The binder, a nanobody, covers a stretch of strands, with neighbouring loops and the side of a helix, on a DUF2958 domain-containing protein from Gammaproteobacteria. This surface mixes aromatic and aliphatic side chains with charged ones. All complexes described here are modelled, and the binding outcomes are predicted from them, not measured.

Target sequence: MPAINLAALRNFIPAGELAVIRSCVAGEEGAYFRAKLIEFSERVQTMPKIYEQHGLGTAAVAHLRYFRGDSAWYVIERDTSNEQLQAFGMAALGGYEPELGYINLAELIAAGVELDLHFSPTRLDALEALAA

Starting nanobody: EVQLVESGGGVVQPGGSLRLSCAASGFEFSMFDMSWVRQAPGKGPEWVSRIRTDGSKTYYADSVKGRFTISRDNSKNTLYLQMNSLRPEDTALYYCARWFISFGEYDSSSQGTLVTVSS

This is the structural model for those sequences.
């Protein structure tokens, strides 16, 4: 049976957002939010590690999306080497060209961006951020 | 363990030149954009320059554009900054850093090398 792994999720979801999701589990939409916790628990533990999508370019798959205002961040590969919560991905900052590179995930989460619970794994070349 | 060791600083007259080096170890140098950052006495850090992972594109602060040139040699895990036409306001502690695309930011974990431009 799929399980919720809060320890894994705490590294990928801002604490305030996670608290709201958990409180919603007790509400009328509880089944939906419980399913999301299960879905993202599995995703953060199984998505590609650094270098596993090397050579794919824009065919590489983004597994997480974070957003705030007009800016979005897409995580392609997680860095598990030292618990610094770094990742390889794409930053689509409002008013700037999207860039691929290293994301300081801990800094991103501490800044209070939001994890997009509706985001499914998507190839970079299929993202709206690159269509502009 | 990530290590960045700068060298090449010193005392130089206005109009002079210096070439800074940054030796990197403990991480995959070729996967990171790299930056030079400086901190003048009594001031906060000021971003100076950035170079893409493969050296294909470079970026400069307006205050140094045309005078400074960033480069890298991935086979030697080394970053460089050629500083020409130096001015007294370029006096600062210079250090290299890895660039993160999260917010367009750098980490600061090295000692740096001091550049003093005085007449």

Numbering runs sequentially along each chain, without an antibody scheme. Each step is compared with the working design, the best variant so far.

The first step, I101R, replaces a binder isoleucine that lies against target Met90, Ala91, Glu99, Leu100, Gly101 and Ile103 and pairs its backbone with Tyr102. The variant is predicted to bind far less well than the starting design. It has no reliable pose, but a long, charged side chain probably suits this largely nonpolar site poorly.

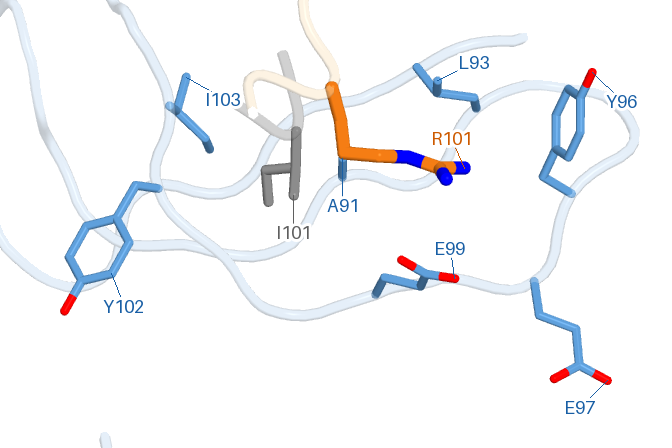
I101R, with the old side chain gray, the new one orange, and target residues including Ala91, Glu99 and Tyr102 blue. Dashes in these pictures mark polar contacts in a single prediction; the text follows the consensus of the predictions, so the two can differ.

S102D alters binder Ser102, which hydrogen-bonds to the backbone of target Asn104 and, through its own backbone, to Trp73. The modelled grip is much looser than before. No dependable pose emerges; the site may resist extra bulk, and a charge close to the target's backbone.

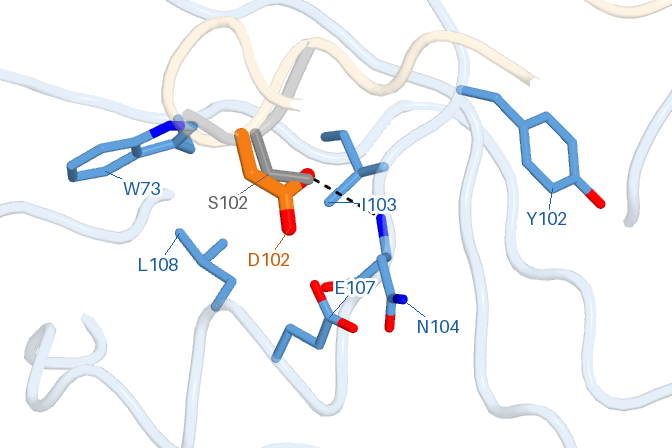
S102D beside target Trp73, Asn104 and Glu107.

I101Y exchanges the isoleucine lying on the target's strands for an aromatic residue. With it in place, predicted binding is far weaker. The binder's placement is uncertain, but arginine and tyrosine together suggest limited room here.

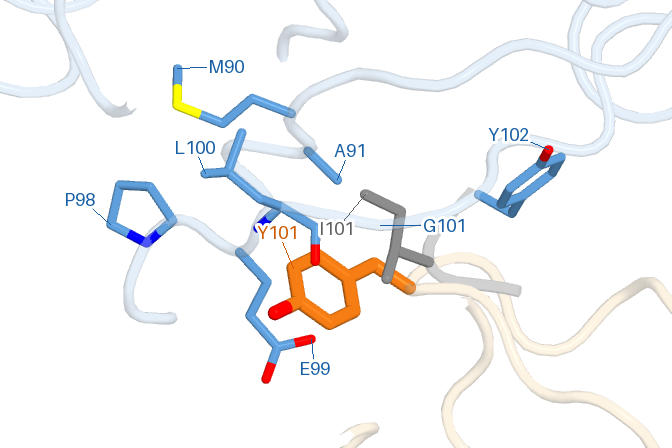
I101Y laid onto the earlier design's pose, near target Met90, Ala91 and Tyr102.

E28Y replaces a binder glutamate that has no lasting contact with the target. Computed affinity moves upward. Tyr28 rests on target Ile50, probably adding nonpolar contact at the rim, and joins the working design.

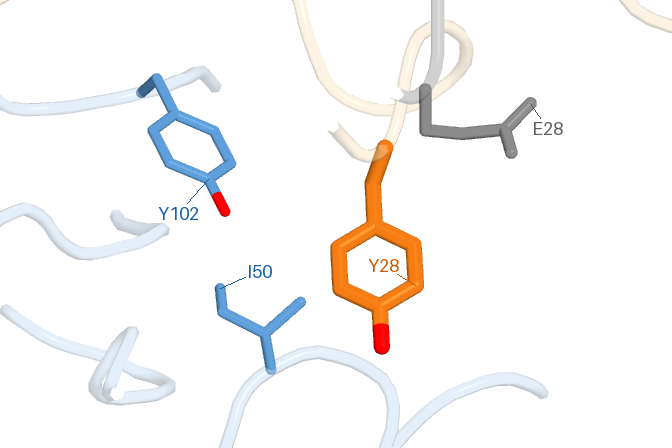
E28Y with target Ile50 and Tyr102.

The next step combines F103N and E105H. Binder Phe103 sits against target Trp73, Glu107, Leu108 and Ala111, while binder Glu105 only grazes target Asn104. The predicted interaction is severely undermined. No pose can be trusted; losing the ring is a plausible cause, but the two effects cannot be separated.

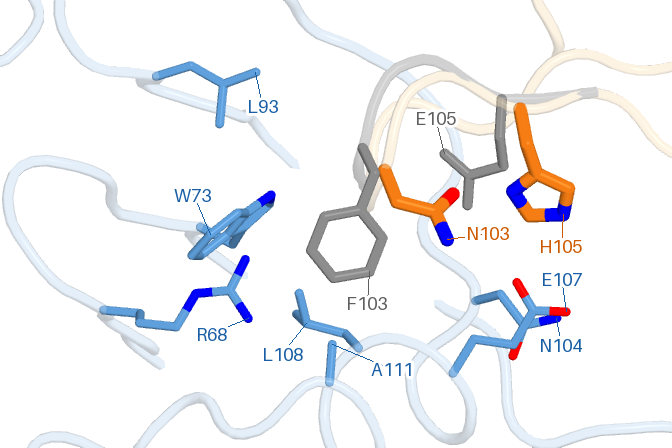
F103N and E105H near target Trp73, Asn104 and Leu108.

D33A removes a binder carboxylate lying close to another on target Glu99. The modelled grip tightens greatly, and the mutation is kept. Ala33 hardly reaches Glu99, so relief of repulsion is the likely benefit. Nearby, binder Arg52 settles against Glu99 and shifts its hydrogen bond from the backbone of target Leu100 to that of Pro98, while binder Lys57 gains a salt bridge to target Glu97.

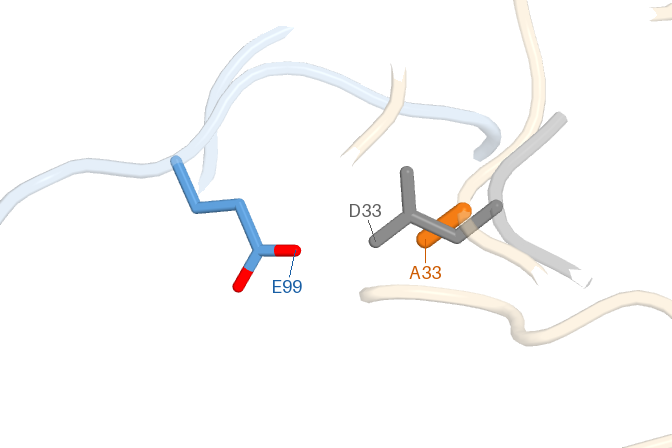
D33A next to target Glu99.

S102N enlarges the serine, which now touches target Leu108 besides bonding to Trp73 and Asn104. This variant is predicted to underperform the working design. Asn102 keeps both bonds, but binder Ile101 loses its backbone bond to target Trp73, and binder Phe103 leaves target Glu107 and Val113. The larger residue seems to displace the loop.

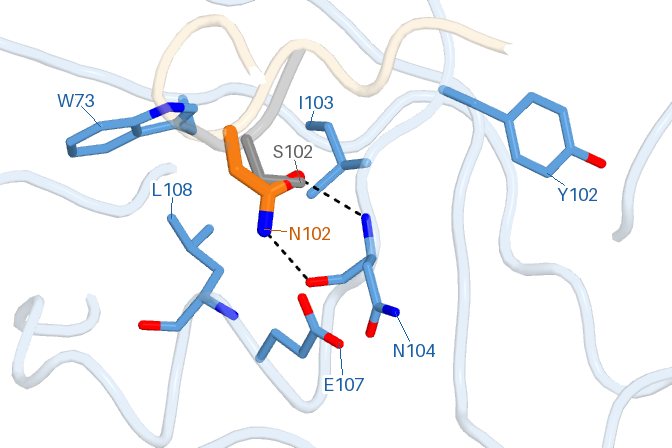
S102N among target Trp73, Asn104 and Leu108.

S102E puts a longer, acidic residue in place of the same hydrogen-bonding serine. The expected grip is looser than before. The neighbouring residues lose the same contacts as with asparagine, and Glu102 approaches target Glu107, so repulsion may add to crowding.

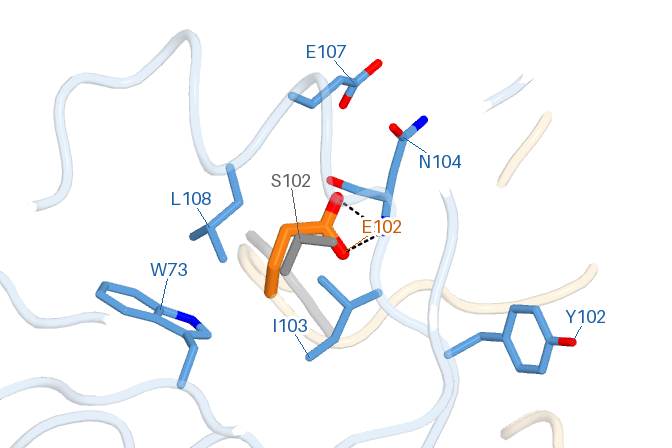
S102E with target Ile103, Asn104 and Glu107.

Y28K and F103S come together. Binder Tyr28 now touches target Ile50 and Tyr51, and binder Phe103 covers the patch around target Leu108. With both mutations in place, computed binding is much weaker. Lys28 retains both partners, whereas Ser103 merely brushes target Glu107. This points to the missing ring, although the step does not isolate it.

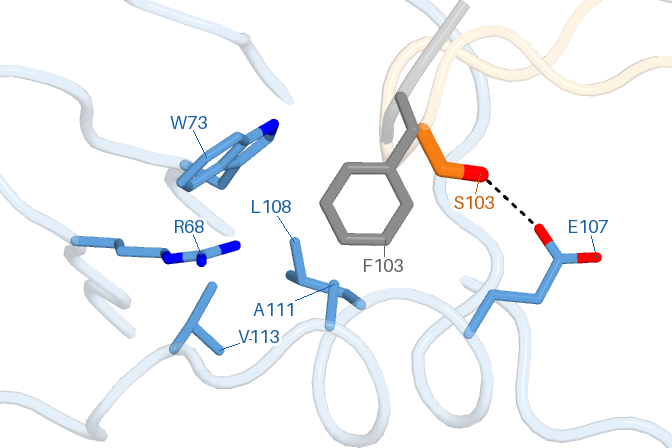
F103S facing target Trp73, Leu108 and Ala111.

M31Y is paired with I101L. Binder Met31 contacts target Ile50, Tyr51, Phe88 and Tyr102, and binder Ile101 occupies its site on the strands. Predicted affinity rises, and both mutations are carried forward. Tyr31 keeps the methionine's partners and adds a hydrogen bond to target Glu77. Leu101 preserves the backbone bonds but gives up target Met90 and Ile103, and binder Arg52 forms a salt bridge with target Glu99. The new polar contacts may explain the gain, though neither mutation can be credited alone.

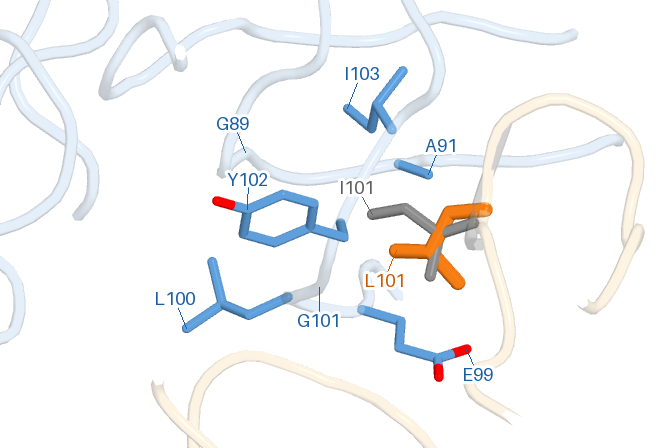
I101L against target Ala91, Glu99 and Tyr102.

F103Y adds a hydroxyl to the ring that rests on target Glu107, Leu108 and Ala111. The modelled interaction is badly undermined. Tyr103 hydrogen-bonds to target Arg68 but loses Glu107. The new bond may not repay the cost of accommodating a polar group, though the contacts hardly explain so large a drop.

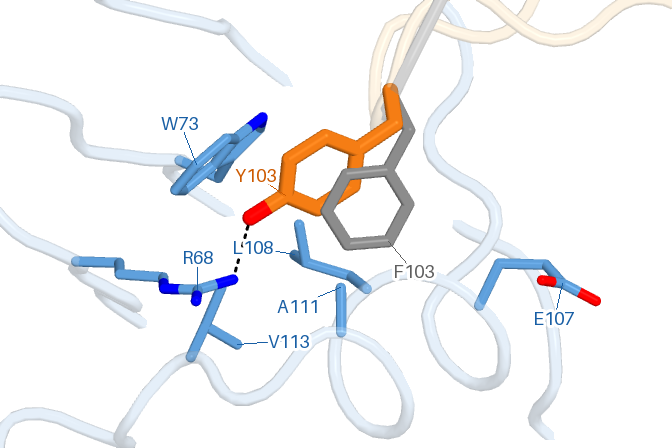
F103Y near target Arg68, Leu108 and Ala111.

Y28I substitutes a branched aliphatic residue for the tyrosine on target Ile50 and Tyr51. The predicted grip neither tightens nor loosens appreciably, so Tyr28 stays. Ile28 touches only Tyr51, which binder Tyr31 no longer reaches. This rim position appears to accept either kind of hydrophobic side chain.

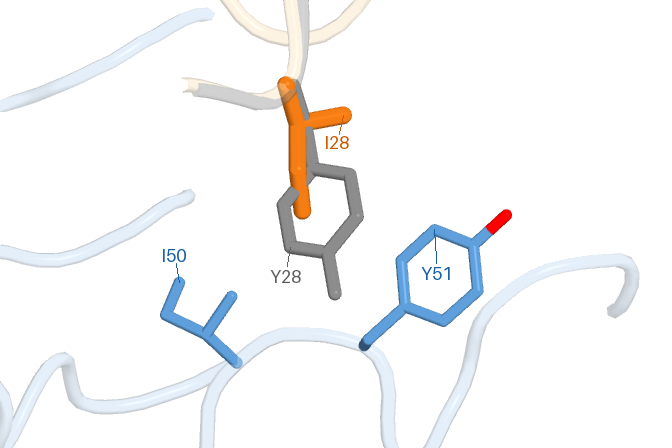
Y28I beside target Ile50 and Tyr51.

Y31R replaces the tyrosine that bonds to target Glu77 amid Ile50, Tyr51, Phe88 and Tyr102. The variant falls short of the working design in computed binding. Arg31 keeps those neighbours and makes a salt bridge with Glu77, but a flexible, charged chain probably suits the aromatic surroundings less well.

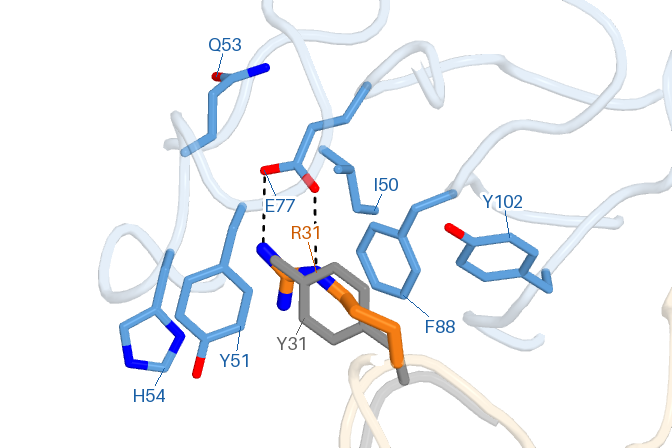
Y31R among target Tyr51, Glu77 and Phe88.

F32L changes a binder phenylalanine whose partner is target Tyr102. The modelled hold is looser than before. Leu32 still touches Tyr102, so the contacts give no clear reason; a flat ring may simply fit it better.

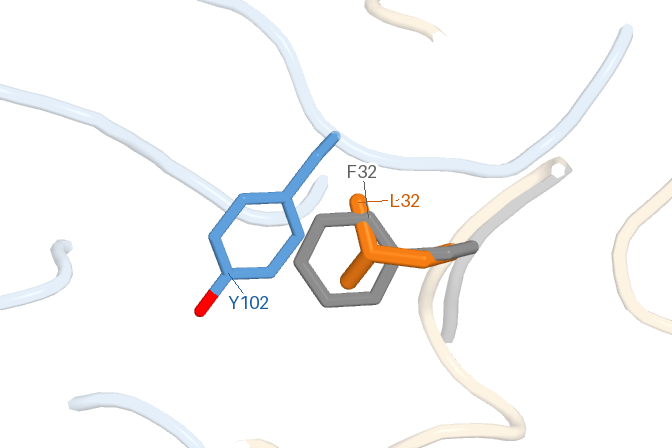
F32L next to target Tyr102.

Y31W puts a larger ring system where the binder's tyrosine meets target Glu77 and the surrounding aromatics. With it in place, predicted binding is far weaker. Trp31 touches the same residues but lacks the hydrogen bond. That loss, perhaps with crowding, would explain why it fares worse than arginine, which still offers Glu77 a polar partner.

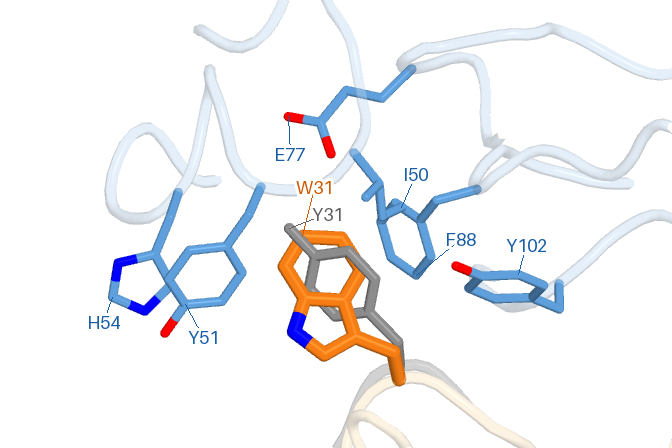
Y31W with target Tyr51, Glu77 and Phe88.

S102N is now tried in the design carrying Tyr31 and Leu101, where the serine still engages target Trp73, Asn104 and Leu108. Computed affinity moves downward. Asn102 keeps these contacts and binder Leu101 gains target Met90 and Ile103, but binder Phe103 again loses target Glu107. Added contacts apparently do not make up for a shifted loop.

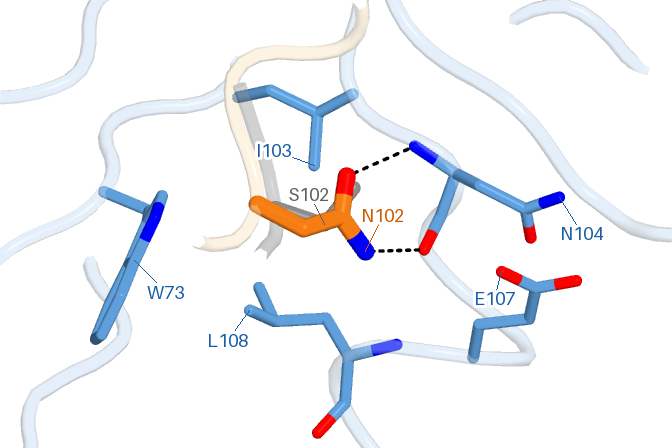
S102N near target Trp73, Ile103 and Asn104.

T53F and S102L alter a binder threonine that skims target Leu100 and Gly101, and the serine bonded to target Trp73 and Asn104. The predicted interaction is greatly weakened, and no reliable pose is found. Leucine's bulk would fit the earlier pattern at position 102, but Phe53 may also contribute.

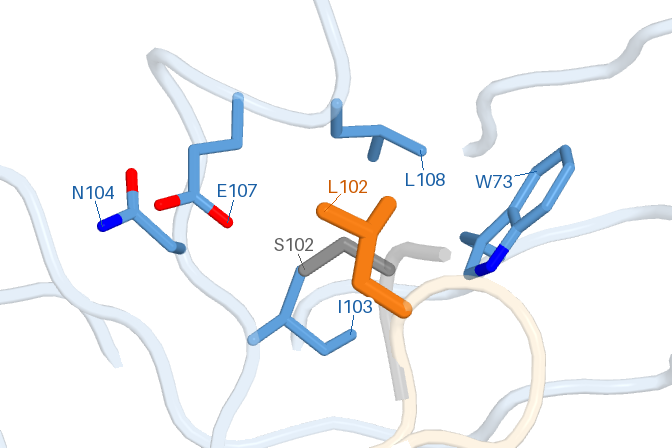
S102L beside target Trp73, Asn104 and Leu108.

F100I removes a binder ring that spans target Gln86, Tyr102 and Asn104. The modelled grip loosens. Ile100 makes only glancing contact with target Tyr102, Ile103 and Asn104, and binder Leu101 loses its backbone bond to target Trp73, although binder Phe103 now reaches that residue. Isoleucine is probably too short to cover the same surface.

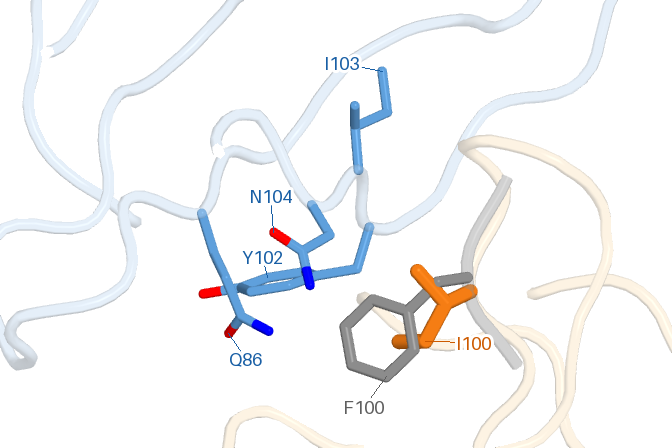
F100I with target Gln86, Tyr102 and Asn104.

The best design in the series carries E28Y, M31Y, D33A and I101L. It is predicted to bind far better than the start, with a confidently modelled interface.

Final nanobody: EVQLVESGGGVVQPGGSLRLSCAASGFYFSYFAMSWVRQAPGKGPEWVSRIRTDGSKTYYADSVKGRFTISRDNSKNTLYLQMNSLRPEDTALYYCARWFLSFGEYDSSSQGTLVTVSS

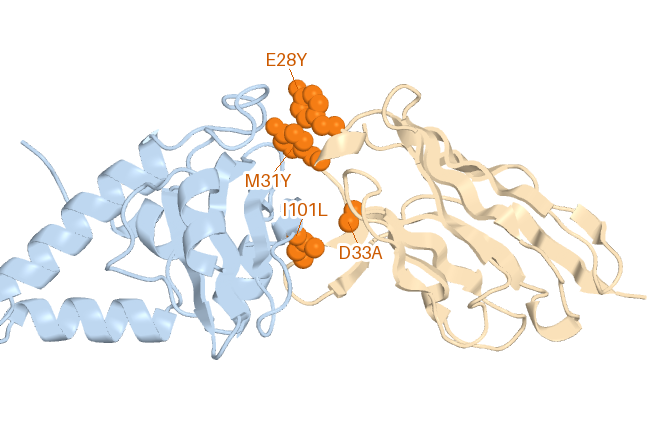
The whole final complex, with the target pale blue, the binder pale orange, and side chains that differ from the start as orange spheres.

The predictions favor an interface carried by binder positions 100 to 103: phenylalanine at 100, an aliphatic residue at 101 pairing its backbone with target Tyr102, a small hydrogen-bonding serine at 102, and phenylalanine at 103 against the target's helix. A second patch favors tyrosine at binder position 31, reaching target Glu77, with phenylalanine at 32 and either tyrosine or isoleucine at 28. Opposite target Glu99, binder Arg50 and Arg52 supply salt bridges, and a small neutral residue is preferred at 33.

The changes to avoid in the binder, according to the same predictions, are an acid near target Glu99, arginine or tyrosine at 101, larger residues at 102, polar groups at 103, arginine or tryptophan at 31, and loss of the rings at 32 and 100.